# Fitting a minibinder to a Xanthomonas muramidase

How can one small protein cover greasy helical side chains, satisfy exposed backbone and accommodate charged loops all at once? That is the problem posed by this site on an N-acetylmuramidase family protein from Xanthomonas oryzae. Every structure and outcome here is a model's prediction, with no experiment behind it.

Target: MGLIRILYERHWFRKLTNPSKKQPSPYEATHPNICGPAYKRAKKNKKGEYVEKKTGNIVQEDDIYGSPGIHQYKRLLIAYKLNQEAALQSCSWGKFQIMGFNYKVAGFASVKEFTKAMSLSDAEHMKAFLKFAKSNPTLLEGLQNKDYEKIAEGHNGGSWRHINPDYATNIEKYYNDYTRTSKK

Starting binder, 70 residues: MKKLSKFEKENLKTLLKLGELILGEDAKNKKFYRIAKRVKDSNDAKKYREFMAILNKLNYDFHPADIYAI

Co-folded model of the target and the binder:
Amino acid sequence: MGLIRILYERHWFRKLTNPSKKQPSPYEATHPNICGPAYKRAKKNKKGEYVEKKTGNIVQEDDIYGSPGIHQYKRLLIAYKLNQEAALQSCSWGKFQIMGFNYKVAGFASVKEFTKAMSLSDAEHMKAFLKFAKSNPTLLEGLQNKDYEKIAEGHNGGSWRHINPDYATNIEKYYNDYTRTSKK
Amino acid sequence: MKKLSKFEKENLKTLLKLGELILGEDAKNKKFYRIAKRVKDSNDAKKYREFMAILNKLNYDFHPADIYAI
């Protein structure tokens, strides 16, 4: 298919482009919608307002993750013009949402090779995820025992049920889809 | 035939730029990017809506407010 799911993480772009611990990224002042504190997780209410899930506060559209797809791609392209490496590292990629800065753990020599592989096929997503899992004992144990709740815990930590109750189900679906299409 | 709006053209350009930046020359070998270029060249708003329906379907289980990265 060629298209890949991404989520742009502006606080990682801020961190990866700061010149030092003492100096903020130069892009925070000029591009606050793609460089700054972490986006808030929010959804529209029936009045059309964006309500942060964690607090119930009304928040601004530029400060939330927003819509999937083109909205995320536009953020990436803006960041890419400023710093190619940091932009690619600041997105999470594919079905398993592996951050670009984890490219070595996912088995790639560069973030550019990682993102290219994630754009090639769903099988590349699972291969990268399995390599990532080798560095995470809880996640590896879950995969070995087909314990999808332990898989979700290893992937997203112990609070996954509170934040995303469907997470274990989604991982199970992706794994079953992979084993079906990858059979010899 | 309804023509593509400025916004719709910009969105197709965004998708084509993404493919070029990530895949380089290999983008033209991927069905999704070939269709996006064909829709852009057609200047046909109906084809755009059909194409975007496919894109939205690929993201139907991906809700950014609910996804956590590793």

The binder has four helices and a C-terminal tail. Mutations are always in the binder, and target residues are identified as such.

## Helix 1, helix 3 and the tail

Problem: Binder L21 rests on target Y80, while P64 meets target L7, P68 and R41. Could L to N at position 21, with P to I at position 64, boost predicted affinity?

Solution: No, predicted binding falls sharply, and no reliable pose emerges. Losing a greasy contact or a rigid proline could each be responsible.

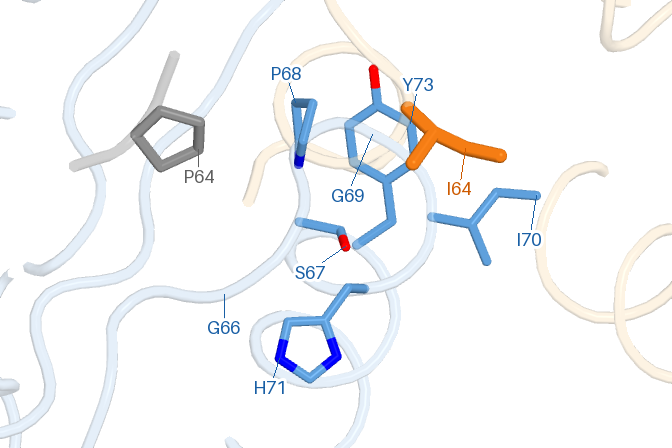
P to I at position 64, overlaid on the earlier pose near target P68 and I70, with the old side chain gray, the new orange and the target blue. Only one of the repeated predictions is pictured each time, with dashes for its possible hydrogen bonds; the text goes by what most predictions agree on, which may be fewer bonds.

Problem: Binder E10 has no steady partner, and I67 contacts target R41 and Q97. What is your call on E to D at position 10 with I to P at position 67: keep, cut or indifferent?

Solution: Indifferent; predicted binding is flat. The pose shifts, D10 pairs with target K74 and P67 meets target R41 and Y65, but binder D61 loses its salt bridge to target R5. Gains and losses may cancel, and the starting design stays.

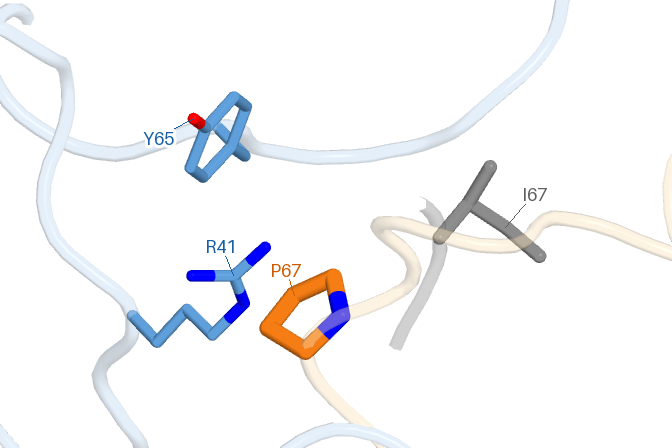
I to P at position 67, with the old binder overlaid on the new pose, beside target R41 and Y65.

Problem: Binder F32 lies against target M1 and L3. Is F to W at position 32 predicted to be affinity-enhancing, affinity-reducing or affinity-neutral?

Solution: Affinity-enhancing, in the model, making this the best design so far. W32 touches target L3, and binder N59 gains hydrogen bonds to target L3 and R5, though contacts with target G2 disappear. The larger ring may seat the target's N-terminus more favorably.

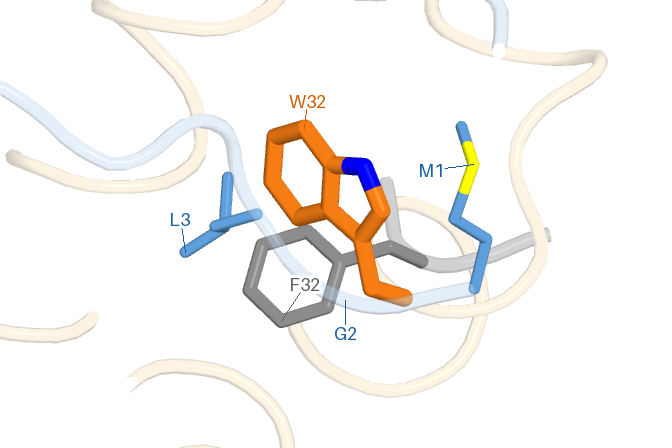
F to W at position 32, beside target M1, G2 and L3.

Problem: Binder F62 grazes target R5, K95, N170 and Y174; D66 grazes target K53, I163 and N164. In your view, does F to L at position 62, with D to S at position 66, make the binder stick better in the model?

Solution: No, predicted binding worsens. Both replacements make only light contact, and binder N59, D61 and H63 lose hydrogen bonds. The pair may unsettle the tail.

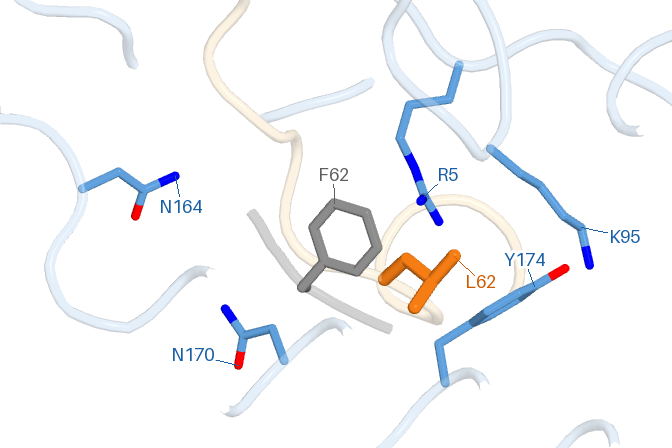
F to L at position 62, near target R5, K95 and Y174.

Problem: Binder L15 sits against target I70 and Y73, and W32 against target L3. Would one anticipate a drop in predicted binding from L to F at position 15 with W to F at position 32?

Solution: Yes, predicted binding is much weaker, with no dependable pose. The starting design docks with F32, so suspicion falls on F15, whose ring may not fit where leucine does.

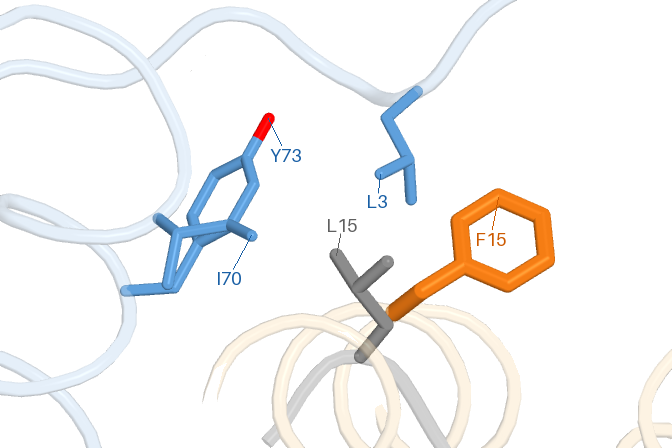
L to F at position 15, overlaid on the earlier pose near target I70 and Y73.

## The binder's loops

Problem: Binder H63 hydrogen-bonds to the backbone of target G66 and leans on target P68. Could H to G at position 63 raise predicted affinity?

Solution: No, it is predicted to reduce binding. G63 merely brushes target N170, and the salt bridge from binder D61 to target R5 goes. Glycine removes a side-chain anchor and probably loosens the tail.

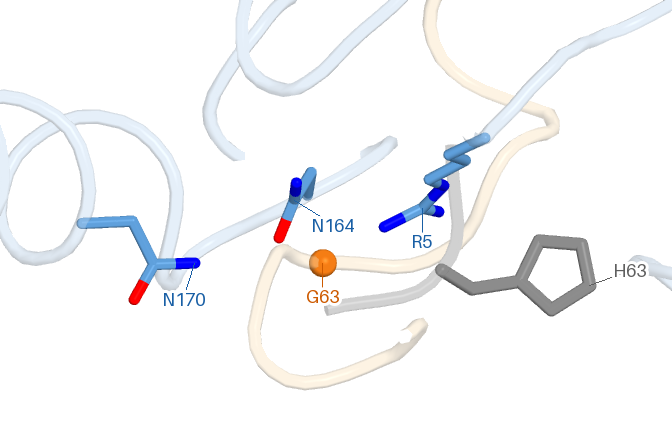
H to G at position 63, with the old binder overlaid on the new pose, near target R5 and N170.

Problem: Binder K30 hydrogen-bonds to the backbone of target S119 and L120. Keep, cut or indifferent on K to W at position 30?

Solution: Cut; predicted binding worsens greatly. W30 only skims target G2 and S119. Lysine's flexible, charged tip presumably reaches backbone carbonyls that a rigid indole cannot satisfy.

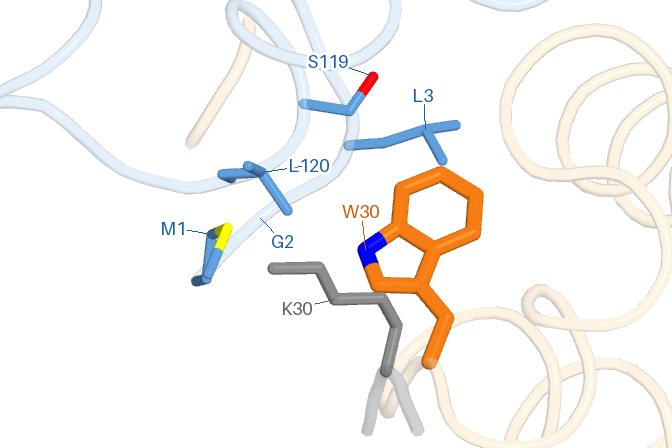
K to W at position 30, near target G2, S119 and L120.

## Helices 1 and 4

Problem: Binder L21 contacts target Y80. How would you categorise L to W at position 21: enhancing, reducing or neutral for predicted affinity?

Solution: Strongly affinity-reducing, by prediction, and the model finds no convincing placement. Tryptophan is probably too bulky here, however greasy it is.

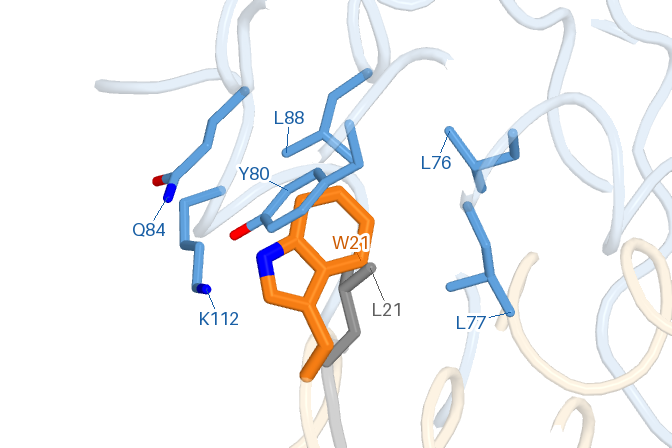
L to W at position 21, overlaid on the earlier pose near target L77 and Y80.

Problem: Binder N59 touches target L3 and bonds to its backbone, while its own backbone bonds to target R5. Does N to L at position 59 make the modelled binder stick better?

Solution: No, predicted binding stays roughly where it was, so N59 remains. L59 keeps the L3 contact and the R5 bond, suggesting that nonpolar contact can replace the side-chain hydrogen bond.

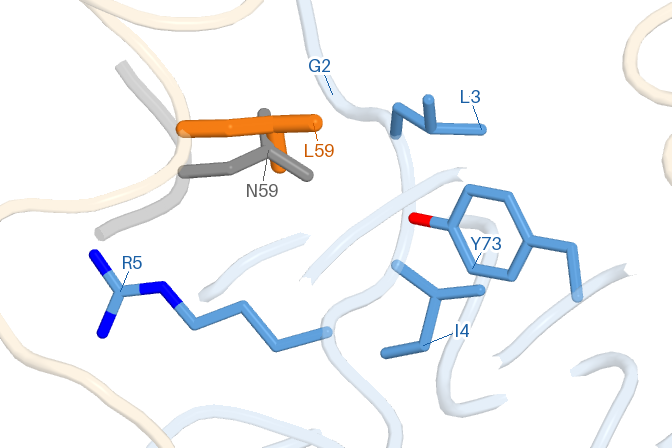
N to L at position 59, beside target L3 and R5.

Problem: Binder W32 and N59 both engage target L3. Would W to F at position 32, with N to Q at position 59, be expected to bind less well than the best design so far?

Solution: Yes, it is predicted to bind far less well. F32 touches target M1, Q59 contacts target R5 and Y73, and neither holds L3. Binder K30 also loses its bond to target L120. Giving up tryptophan probably explains some of the drop, and glutamine may add to it.

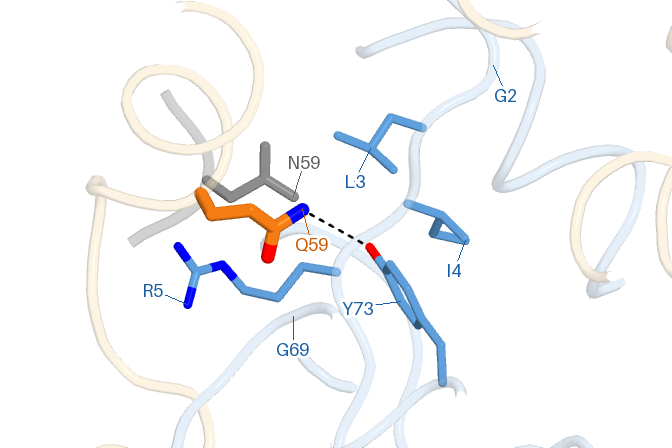
N to Q at position 59, near target L3, R5 and Y73.

Problem: Binder L18 rests against target Y73. Could L to V at position 18 boost computed affinity?

Solution: No, computed binding stays level, and L18 is retained. V18 touches target Y73 and L77, while binder N59 loses its contacts with target L3 and R5. A smaller aliphatic group seems adequate.

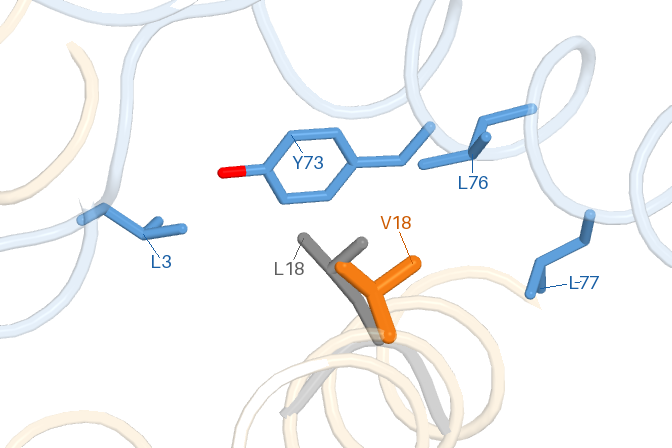
L to V at position 18, beside target Y73 and L77.

Problem: Binder L15 covers target I70 and Y73. What is your call on L to E at position 15?

Solution: Cut; predicted binding drops steeply, leaving no trustworthy pose. Burying a carboxylate against these side chains is probably costly. Taken with the phenylalanine candidate, this suggests that both shape and greasiness matter here.

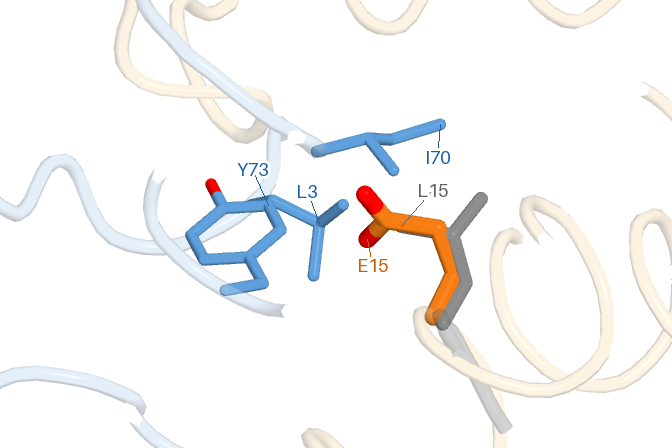
L to E at position 15, overlaid on the earlier pose near target I70 and Y73.

Problem: Binder L55 touches target L3. Which way does L to V at position 55 move predicted affinity, if at all?

Solution: It is affinity-neutral in the model, so L55 stays. Valine still reaches target L3, which may be all this position requires.

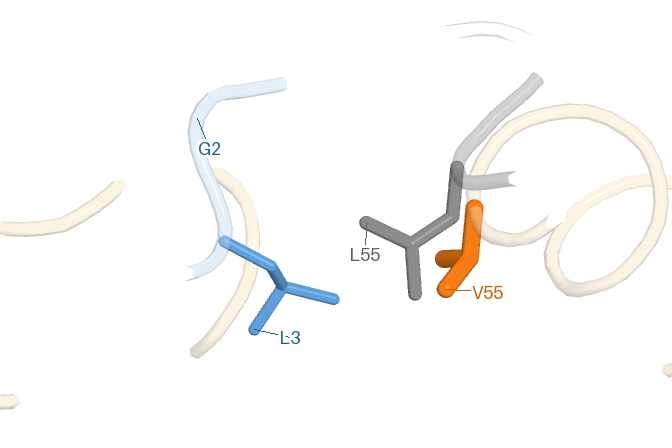
L to V at position 55, beside target G2 and L3.

Problem: Binder L21 meets target Y80, and I22 meets target W93 and T115. Would you say L to I at position 21, with I to L at position 22, tightens modelled binding?

Solution: Yes, predicted binding improves, and both mutations join W32 in the best design so far. I21 spans target L77 and Y80, L22 keeps target W93, and binder L23 and I35 gain target L120 and M1, respectively. Moving the branch points may improve the fit without adding bulk, though neither mutation can be credited alone.

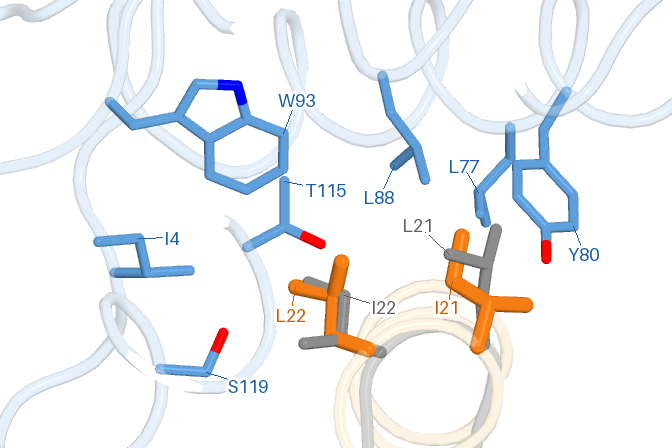
L to I at position 21 and I to L at position 22, near target L77, Y80 and W93.

## Helix 4 and the tail

Problem: Binder N59 engages target L3 and R5, and F62 lies against target R5 and K95. Would one anticipate lower predicted affinity from N to L at position 59 with F to H at position 62?

Solution: No, predicted binding is comparable, and neither is adopted. L59 contacts target R5, while H62 just reaches target K95 and Y174. The thinner contacts do not explain why the prediction holds.

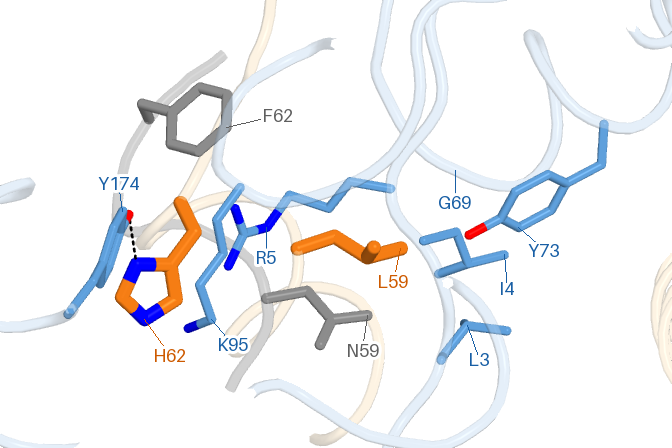
N to L at position 59 and F to H at position 62, near target R5, K95 and Y174.

Problem: Binder L55 sits beside target L3. Could L to F at position 55 increase predicted affinity?

Solution: No, modelled binding stays level, so leucine remains. F55 reaches target G2, L3 and Y73, but binder W32 and I35 lose target M1, and I21 loses target L77. The ring apparently trades some contacts for others.

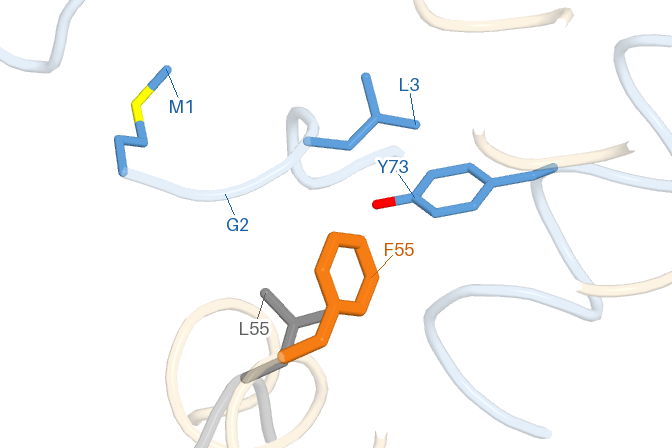
L to F at position 55, beside target G2, L3 and Y73.

Problem: Binder F51 grazes target M1; Y68 lies against target N156 and I163, with a backbone bond to N156. Keep, cut or indifferent on F to Y at position 51 with Y to E at position 68?

Solution: Cut; predicted binding is far worse. Y51 has no steady partner, and E68 keeps target N156 but loses I163. Added polarity at either position could be the cause.

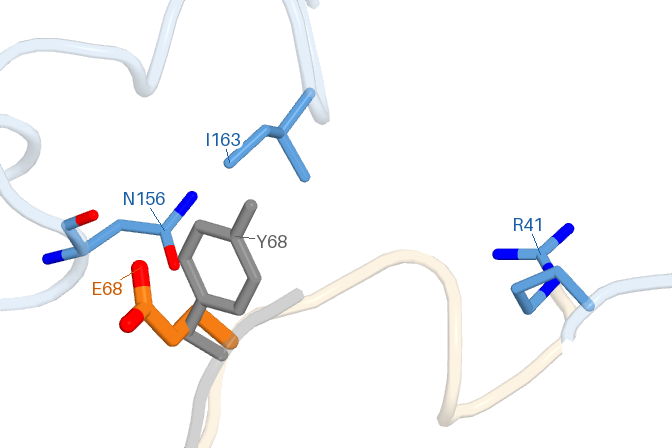
Y to E at position 68, near target R41, N156 and I163.

## The whole interface

The best design carries W32, I21 and L22, and is predicted to bind far better than the start, with a confidently modelled interface.

Final binder: MKKLSKFEKENLKTLLKLGEILLGEDAKNKKWYRIAKRVKDSNDAKKYREFMAILNKLNYDFHPADIYAI

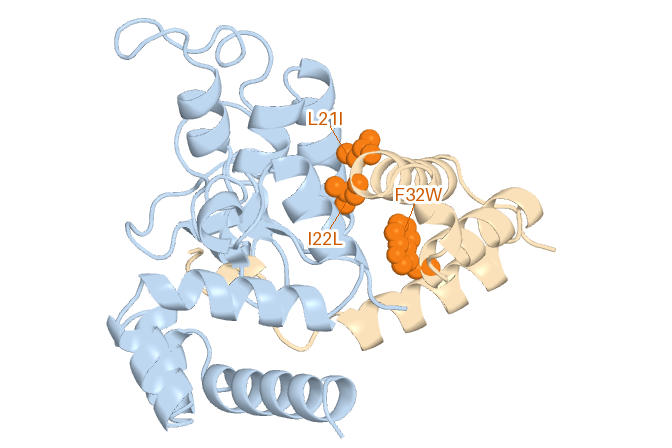
The final complex, with the target pale blue, the binder pale orange and the changed side chains as orange spheres.

So what does this target want? The predictions favor medium-sized aliphatic side chains on binder helix 1: leucine at 15 against target I70 and Y73, and I21 with L22 against target L77, Y80 and W93. They favor tryptophan at 32, over target M1 and L3, and lysine at 30, bonding to the backbone of target L120.

In the tail, they favor H63 against target G66 and P68. Binder D61 pairs with target R5, and binder I70 nestles among target I98, F129, F132 and H155, though neither position is mutated here. Binder positions 18, 55 and 59 tolerate the aliphatic replacements tried.

The predictions argue against a ring or negative charge at 15, tryptophan at 21 or 30, and glycine at 63. Binder F51, P64, D66 and Y68 are also worth preserving, although the evidence for them comes only from paired mutations.